Designing a nanobody against the LysR-family regulator CbI

This site poses a problem of mixed chemistry. It is mostly helical, with greasy side chains lying among charged ones, and covering either kind means displacing water from it. The target is CbI, the bacterial LysR-family regulator of the alkanesulfonate utilization operon, possibly just one domain of it. All structures and binding effects here are inferred by computation, not observed.

Target sequence: MNFQQLKIIREAARQDYNLTEVANMLYTSQSGVSRHIRELEEELGIEIFIRRGKRLLGMTEPGKALLSIAERILNEAQ

Starting nanobody: QVQLVESGGGVVQTGDSLMLSCTVSGHTSGILLMGWFRQTPRKQREFVAAIIVFDGRTIYGNSVKGRFTVSRDNAKNMVYLRMNSLKPEDTAVYFCAVLILELDSSGDLRVYRYWGQGTQVTVSS

Co-folded model of the target and the binder:
């Protein structure tokens, strides 16, 4: 898991799980954001986000733990 | 670079308790999260419980809330899972896991996930 994936997790929570807005805020494509999320969930073997179809609605409990870690790491990197 | 060894699994009866332990050894500086997952033959690996190292906050899967407790021993780099009121649906291979902040081969910081080999828990009806 790299810093770009940590930024995507944090920004998804900030943008109310709107991946188009996540992509805009991170200066990248929505399809790239979606791929990074899927790759991360496959790597970890868990669902980070709660879904309806392809739409993200919120975070799972392990997703909330990962968000706390991402916030800590990204704040210390500043 | 880290090794995780689970122990404490076994065969028990419905309503019994068990405690699992996991020893984390190797380059253990930078551990961010310690936790437990479980795997049955019919399902994907399920999140069970975790503890966030920097603030001690614990997180539980919905199916185990109120029955399971995760804890750790800071001095020994060990994480524990106390499982109370066990049910047949808790039967699984239980895996210890850590997230750890490490330098990669280029000297950049990354977060790595490590798994143990697992320990079997079987709950008879």
């Amino acid at each position: 898991m790299n810093f770009q994936q940590l930024k995507i997790i944090r920004e998804a929570a900030r943008q109310d799980y709107n991946l188009t807005e996540v992509a805009n805020m991170l200066y990248t494509s929505q399809s790239g954001v979606s791929r990074h999320i899927r790759e991360l969930e496959e790597e970890l073997g868990i669902e980070i986000f709660i879904r309806r179809g392809k739409r993200l609605l919120g975070m799972t409990e392990p997703g909330k733990a990962l968000l706390s870690i991402a916030e800590r790491i990204l704040n210390e990197a500043q | 670079q880290v090794q995780l060894v689970e122990s404490g699994g076994g065969v028990v009866q419905t309503g019994d308790s068990l405690m699992l332990s996991c020893t984390v050894s190797g380059h253990t500086s930078g551990i961010l999260l310690m936790g437990w997952f479980r795997q049955t033959p019919r399902k994907q690996r399920e999140f069970v419980a975790a503890i966030i190292v920097f603030d001690g906050r614990t997180i539980y899967g919905n199916s185990v809330k109120g029955r399971f407790t995760v804890s750790r021993d800071n001095a020994k780099n060990m994480v524990y899972l106390r499982m109370n009121s066990l049910k047949p649906e808790d039967t699984a291979v239980y895996f210890c896991a850590v997230l750890i902040l490490e330098l990669d081969s280029s000297g950049d910081l990354r977060v790595y996930r490590y798994w143990g080999q697992g320990t079997q828990v079987t709950v008879s009806s």

Numbering runs sequentially along each chain, with no antibody scheme. Every swap is in the binder, and each step is compared with the template, meaning the best design so far.

Step 1. L32I/L109I alters two leucines: L32 in CDR1 rests on target I69, and L109 in CDR3 on target F3. The variant ranks lower. Both isoleucines keep those partners, and binder I109 and L101 also reach target I73. The added contacts do not explain the loss, and neither swap can be blamed alone.

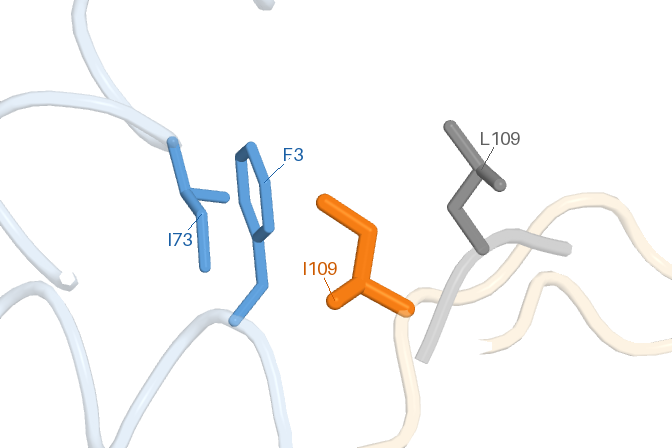
L109I near target F3 and I73, with the old side chain gray, the new one orange and target residues blue. Here and below, any dashes link polar atoms that lie close in one sampled model; the discussion ignores those that don't recur across predictions.

Step 2. L32T/L33Y/I59P replaces the CDR1 leucines lying against target I69 and a CDR2 isoleucine touching target E61. It is computed to be strongly unfavorable, and no reliable binding geometry emerges. Polar groups may suit I69 poorly, or proline may distort CDR2.

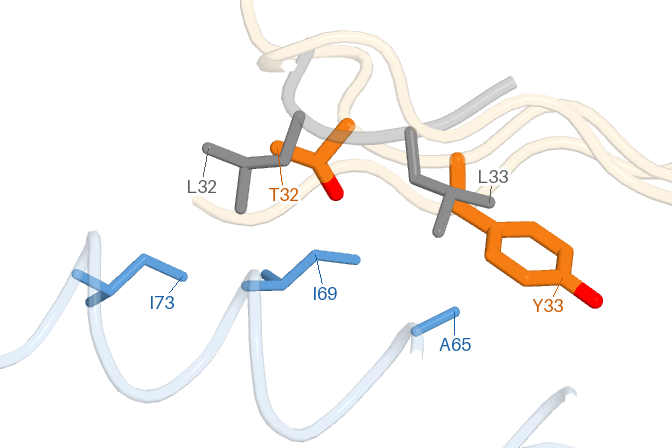
L33Y and L32T with target A65, I69 and I73.

Step 3. F54I/V111R/R113K involves both CDR2 and CDR3. F54 covers target S68, I69 and R72; V111 touches target M1 and shares a backbone hydrogen bond with it; R113 meets target L44 and hydrogen-bonds to the E43 backbone. The design falls far behind in the prediction and cannot be placed confidently. Losing the ring or putting charge beside a methionine could each be responsible.

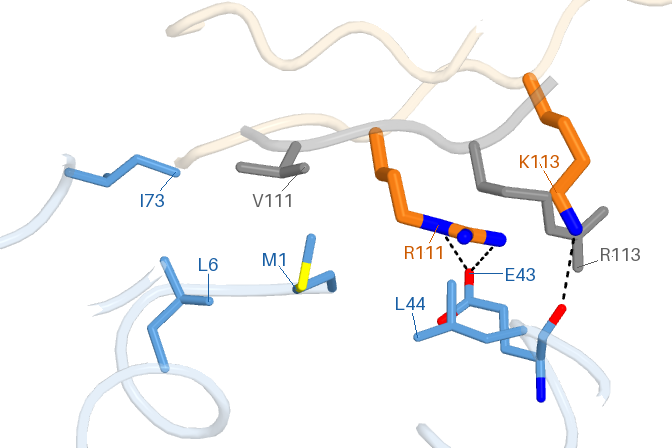
V111R and R113K with target M1, L6, E43, L44 and I73.

Step 4. R113P changes only that CDR3 arginine, with its contacts to target E43 and L44. It ranks much higher and becomes the template. Proline gives up the hydrogen bond and sits against both residues. Its ring restricts the backbone, so it may hold the loop in a suitable shape while offering L44 a compact nonpolar surface.

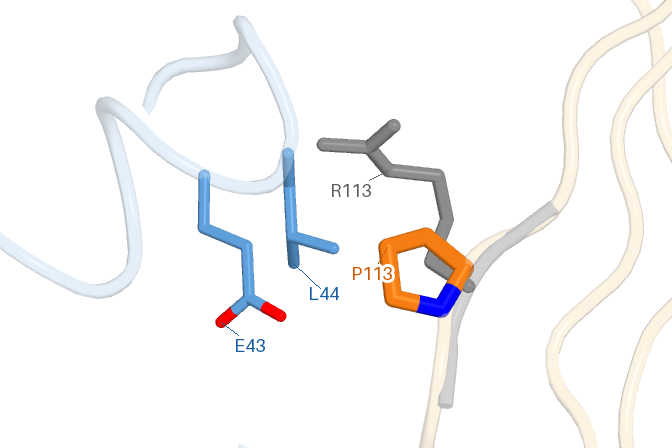
R113P beside target E43 and L44.

Step 5. L32I/P113Y swaps the CDR1 leucine on target I69 and the new proline on target E43 and L44. The pair underperforms badly in silico. I32 only grazes target I69 and I73, although binder L101 gains I73, and Y113 adds target M1 to the proline's partners. The extra reach apparently cannot offset looser CDR1 packing, a freer backbone, or both.

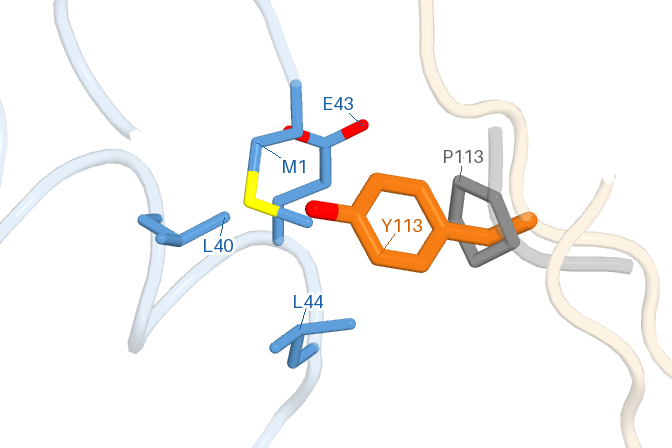
P113Y with target M1, L40, E43 and L44.

Step 6. R57Y removes a CDR2 arginine that hydrogen-bonds to target S68. This is expected to reduce affinity sharply. Tyrosine finds no lasting partner, and binder F54 loses its hold on target S68 and I69. The arginine may therefore help position the neighboring part of the loop.

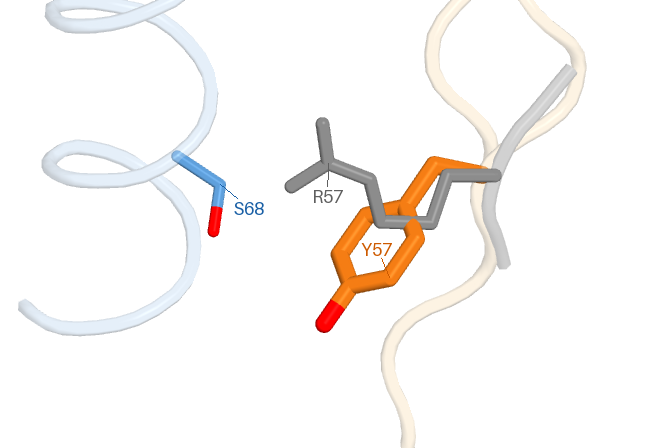
R57Y near target S68, with the old binder overlaid on the new pose.

Step 7. L33M/Y112K/P113R changes CDR1 L33, on target I69, and two CDR3 residues: Y112, which has no stable contact, and P113, on target E43 and L44. It ranks far lower. M33 keeps I69, K112 stays unengaged, and R113 recovers its original contacts. Since this reverses step 4, losing proline probably accounts for some of the drop.

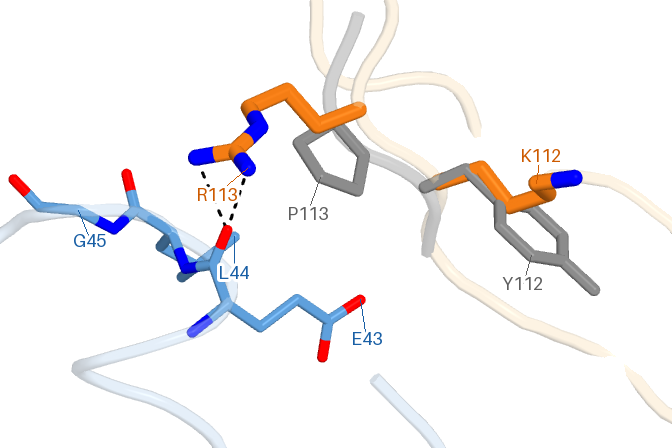
P113R and Y112K near target E43, L44 and G45.

Step 8. R57L/R110S replaces the CDR2 arginine bonded to target S68 and a CDR3 arginine that brushes target M1 and N2. The prediction puts it far behind. S110 remains marginal and L57 makes no firm contact. Binder F54 again leaves target S68 and I69, while P113 leaves target E43. The resemblance to step 6 points toward position 57, without clearing the other swap.

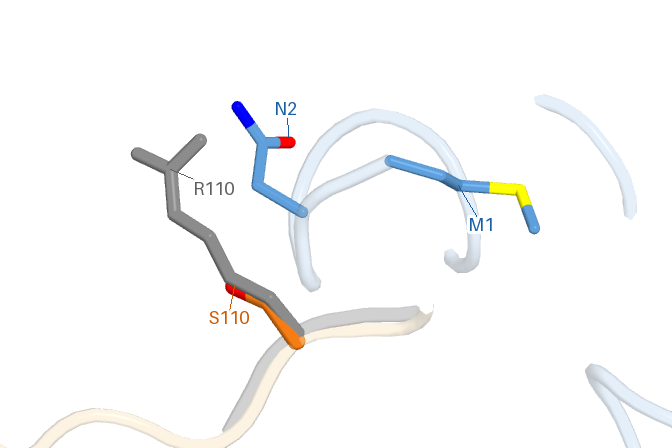
R110S beside target M1 and N2.

Step 9. I59R/L109I changes CDR2 I59, against target E61, and CDR3 L109, which has no consistent contact in this template. The design comes out ahead in the prediction, and both swaps carry forward. R59 forms a salt bridge with target E61 and lies along K64 and A65, despite the like charge on K64. I109 settles on target F3 and I73, while binder P113 loses target E43. Charge pairing and added hydrophobic packing could both contribute.

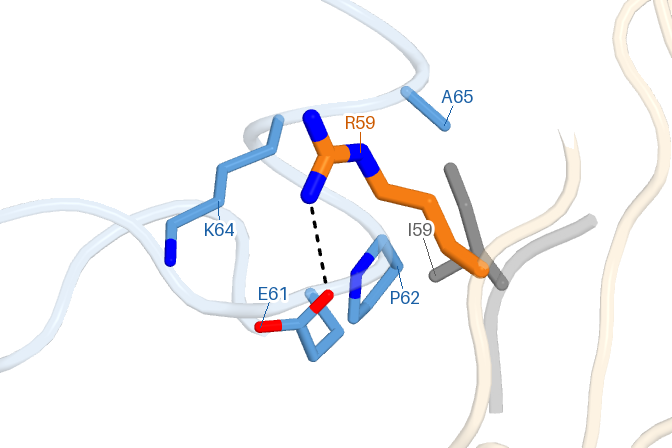
I59R with target E61, P62, K64 and A65.

Step 10. P113Q replaces the CDR3 proline, now resting on target L44 alone. The swap is computed to be highly unfavorable. Glutamine still reaches L44, and binder R59 and framework K65 even gain packing on target E61. Contacts do not account for this result, which fits the idea that proline matters through loop shape.

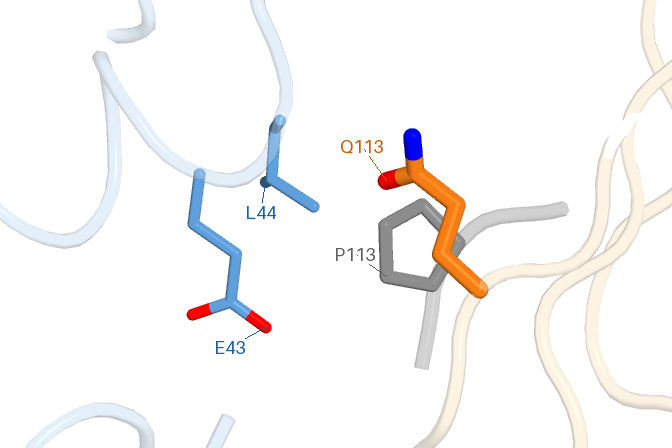
P113Q near target E43 and L44.

Step 11. L101T/P113Y pairs two CDR3 swaps, at a leucine that skims target I73 and the proline on target L44. A large reduction in affinity is expected. T101 stays peripheral, Y113 touches target L44 and I46, and binder L99 gains target I69. Here too, more contact may fail to compensate for losing proline, though threonine could share the blame.

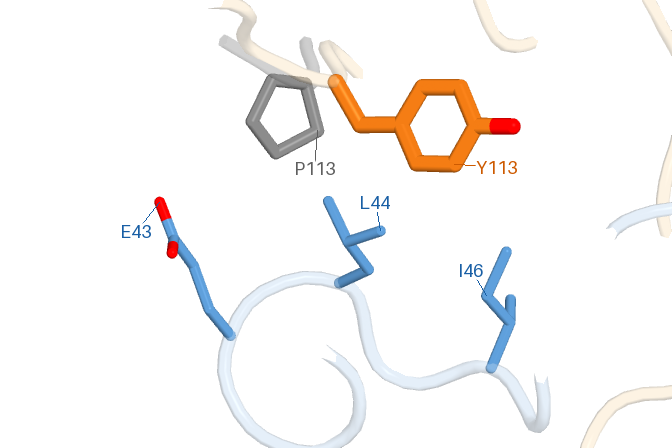
P113Y with target E43, L44 and I46.

Step 12. R59G strips away the CDR2 side chain that pairs with target E61 and leans on K64 and A65. It ranks much lower. Glycine holds none of these contacts. This single swap shows that the position matters in the model, but it cannot separate charge from packing or added flexibility.

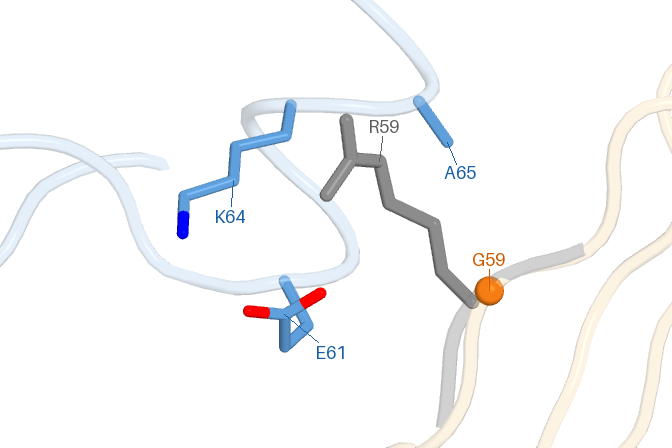
R59G with target E61, K64 and A65.

Step 13. L99K changes a CDR3 leucine in only glancing contact with target L44, L66 and I69. In silico it underperforms severely, leaving no dependable pose. All three target neighbors are hydrophobic, so lysine would probably be buried without a charge partner. Even a lightly touching residue can have strict chemical requirements.

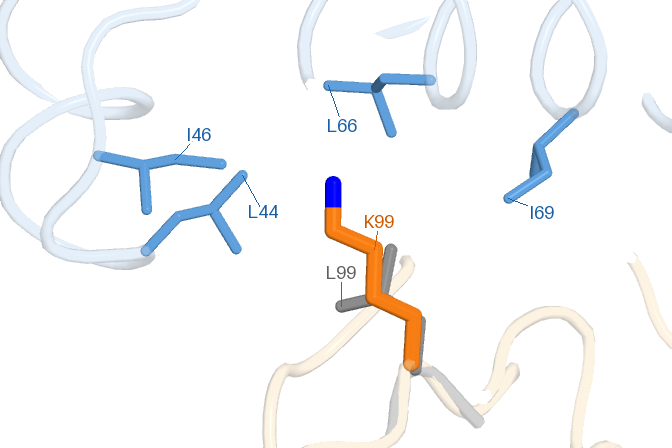
L99K overlaid on the earlier design's pose, with target L44, I46, L66 and I69.

Step 14. I100R/L101K/R110V reworks CDR3, where I100 has no steady partner, L101 skims target I73 and R110 touches target N2. It is expected to enhance affinity, and all three swaps enter the template. K101 forms a salt bridge with target E76, R100 stays unengaged, and V110 just brushes target M1 and N2. Elsewhere, binder R45 hydrogen-bonds to the target L44 backbone, binder K65 meets target E61, and V111 gains target L6. The salt bridge is a plausible contributor, but its effect is not isolated.

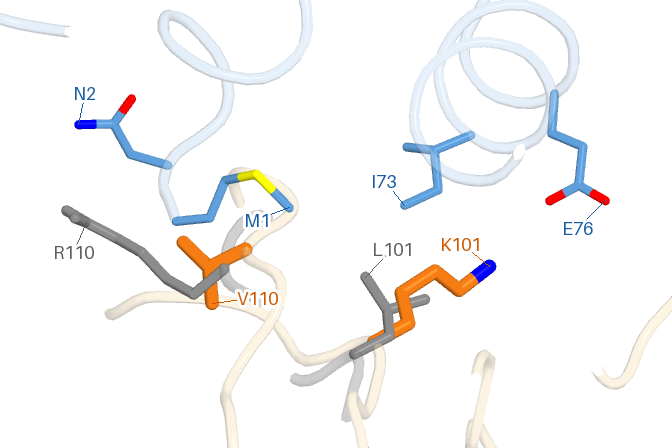
R110V and L101K with target M1, N2, I73 and E76.

Step 15. L32R/L33I/P113I replaces both CDR1 leucines on target I69 and the CDR3 proline on target L44. It comes out far behind in the prediction. R32 keeps I69 and pairs with target E76, and I33 adds target A65. However, I113 hardly reaches L44, and the framework R45 hydrogen bond disappears. Weakening around L44 may outweigh the new salt bridge.

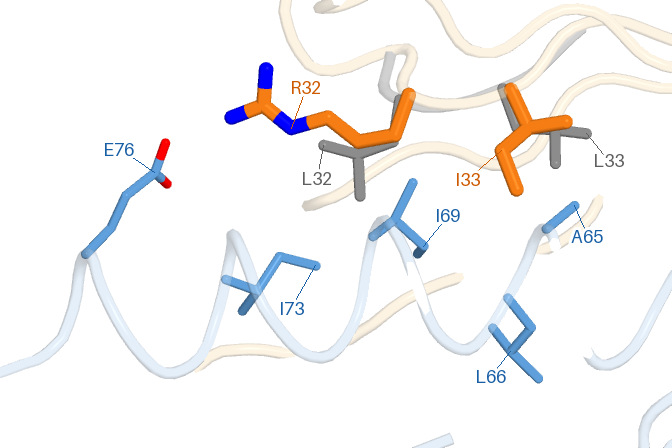
L33I and L32R with target A65, L66, I69, I73 and E76.

Step 16. F54A/R59E/V111A alters CDR2 F54, on target S68 and R72, CDR2 R59, paired with target E61, and CDR3 V111, on target M1 and L6. The combination is computed to be very unfavorable. A54 retains only R72, E59 has just faint contacts, and A111 keeps M1 and its backbone bond but loses L6. Other contacts shift in both directions. Smaller side chains and an acid facing E61 are both likely costs.

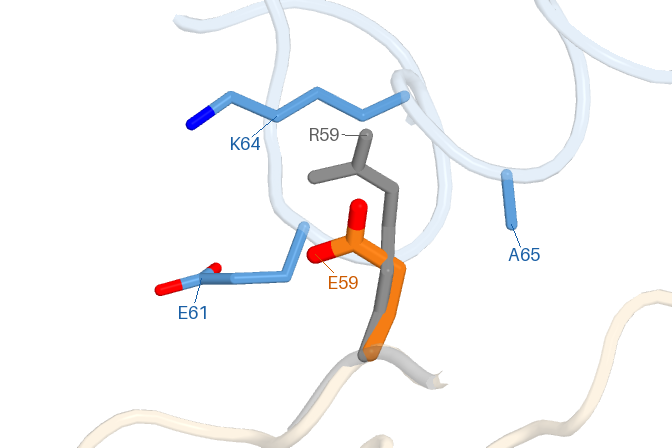
R59E near target E61, K64 and A65.

Step 17. I52N/F54I/V111D changes CDR2 I52, on target A65, along with F54, on target S68 and R72, and CDR3 V111, on target M1 and L6. It ranks far lower, with no trustworthy complex predicted. Asparagine and aspartate bring polar groups to nonpolar partners, which may be costly. As in step 3, F54I accompanies a charge at 111, so their effects stay entangled.

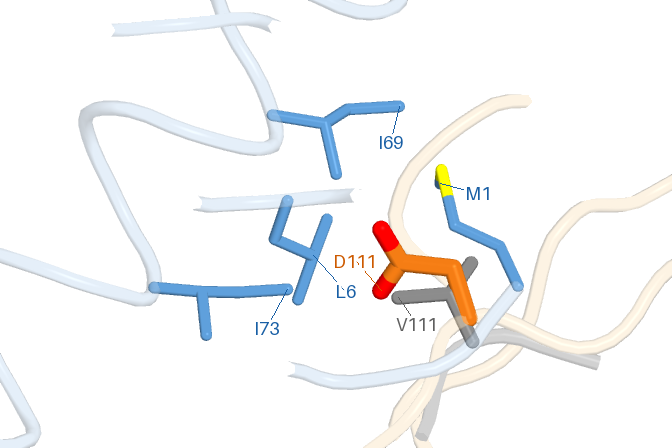
V111D overlaid on the earlier design's pose, with target M1, L6, I69 and I73.

Step 18. R59I/I109L/V110R restores three starting residues. CDR2 R59 pairs with target E61, while in CDR3, I109 covers target F3 and I73 and V110 grazes target M1 and N2. The variant underperforms in silico. I59 touches E61 and A65 without a salt bridge, L109 keeps only F3, and R110 regains N2. Framework contacts with target L44 and E61 also go. These losses seem to outweigh gains elsewhere, including binder R57 bonding to target S68.

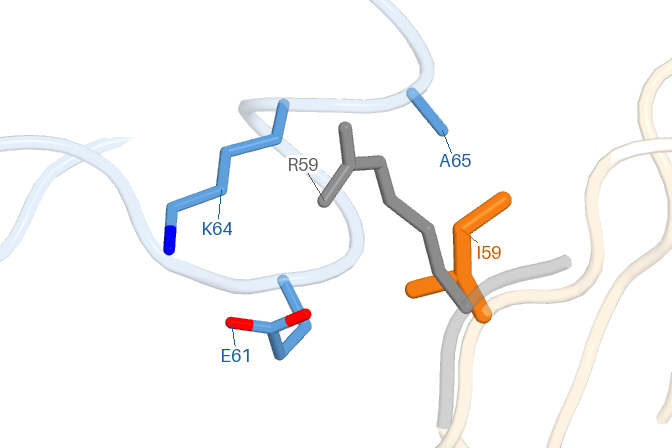
R59I with target E61, K64 and A65.

Step 19. L33M/I52V/R59I swaps CDR1 L33, on target I69, and two CDR2 residues: I52, on target A65, and R59, paired with target E61. Reduced affinity is expected. M33 covers A65 and I69, the shorter V52 scarcely reaches A65, and I59 rests on target E61, P62 and A65. The salt bridge and the same framework contacts vanish again, suggesting that nonpolar packing at 59 is an incomplete substitute, though the swaps are not separated.

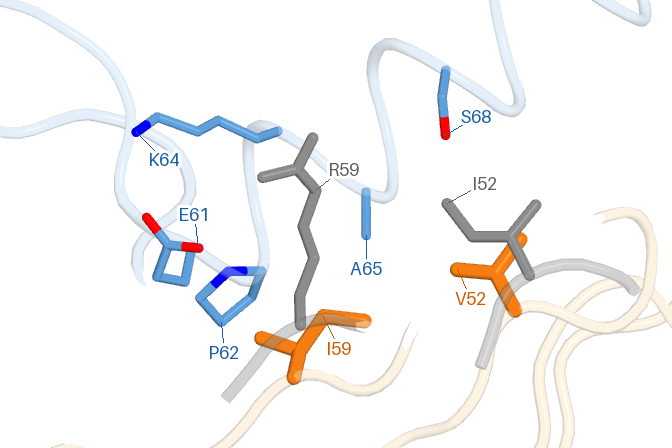
R59I and I52V with target E61, P62, K64, A65 and S68.

The overall best is the template from step 14, which carries I59R/I100R/L101K/L109I/R110V/R113P. It ranks far higher than the starting nanobody, and its interface is predicted with confidence.

Final sequence: QVQLVESGGGVVQTGDSLMLSCTVSGHTSGILLMGWFRQTPRKQREFVAAIIVFDGRTRYGNSVKGRFTVSRDNAKNMVYLRMNSLKPEDTAVYFCAVLRKELDSSGDIVVYPYWGQGTQVTVSS

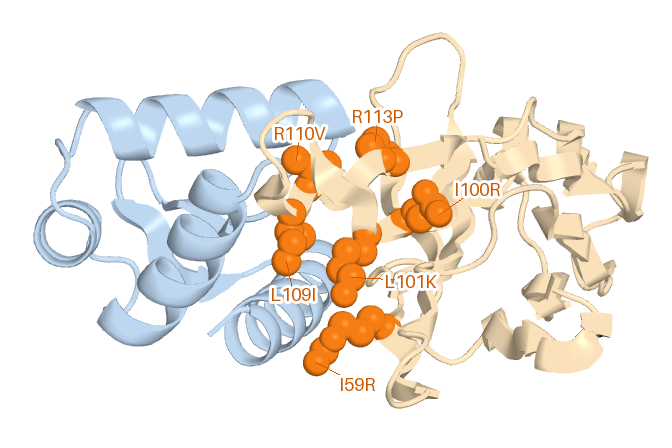
The final complex, with the target pale blue, the binder pale orange and side chains that differ from the start as orange spheres.

For this target, the predictions favor nonpolar packing flanked by positive charges that reach its glutamates. Binder L32 and L33 cover target I69, I52 meets A65, and F54 lies on S68 and R72. In CDR3, I109 covers target F3 and I73, while V111 sits on M1 and L6 and bonds to the M1 backbone. Framework F37 and F47 add packing on target I46 and P62. Binder R59 and K65 pair with target E61, and K101 pairs with target E76.

Single swaps give the firmest guidance: proline at binder 113 beside target L44, leucine rather than lysine at 99, and arginine rather than glycine at 59. They also favor arginine over tyrosine at 57, although its bond to target S68 is not a steady feature of the final model. Combined swaps suggest more tentatively avoiding an acid at 59, a charge at 111 and a smaller residue at 54. Above all, the predictions favor keeping charge away from the hydrophobic patch and keeping the proline, even when a replacement would touch more of the target.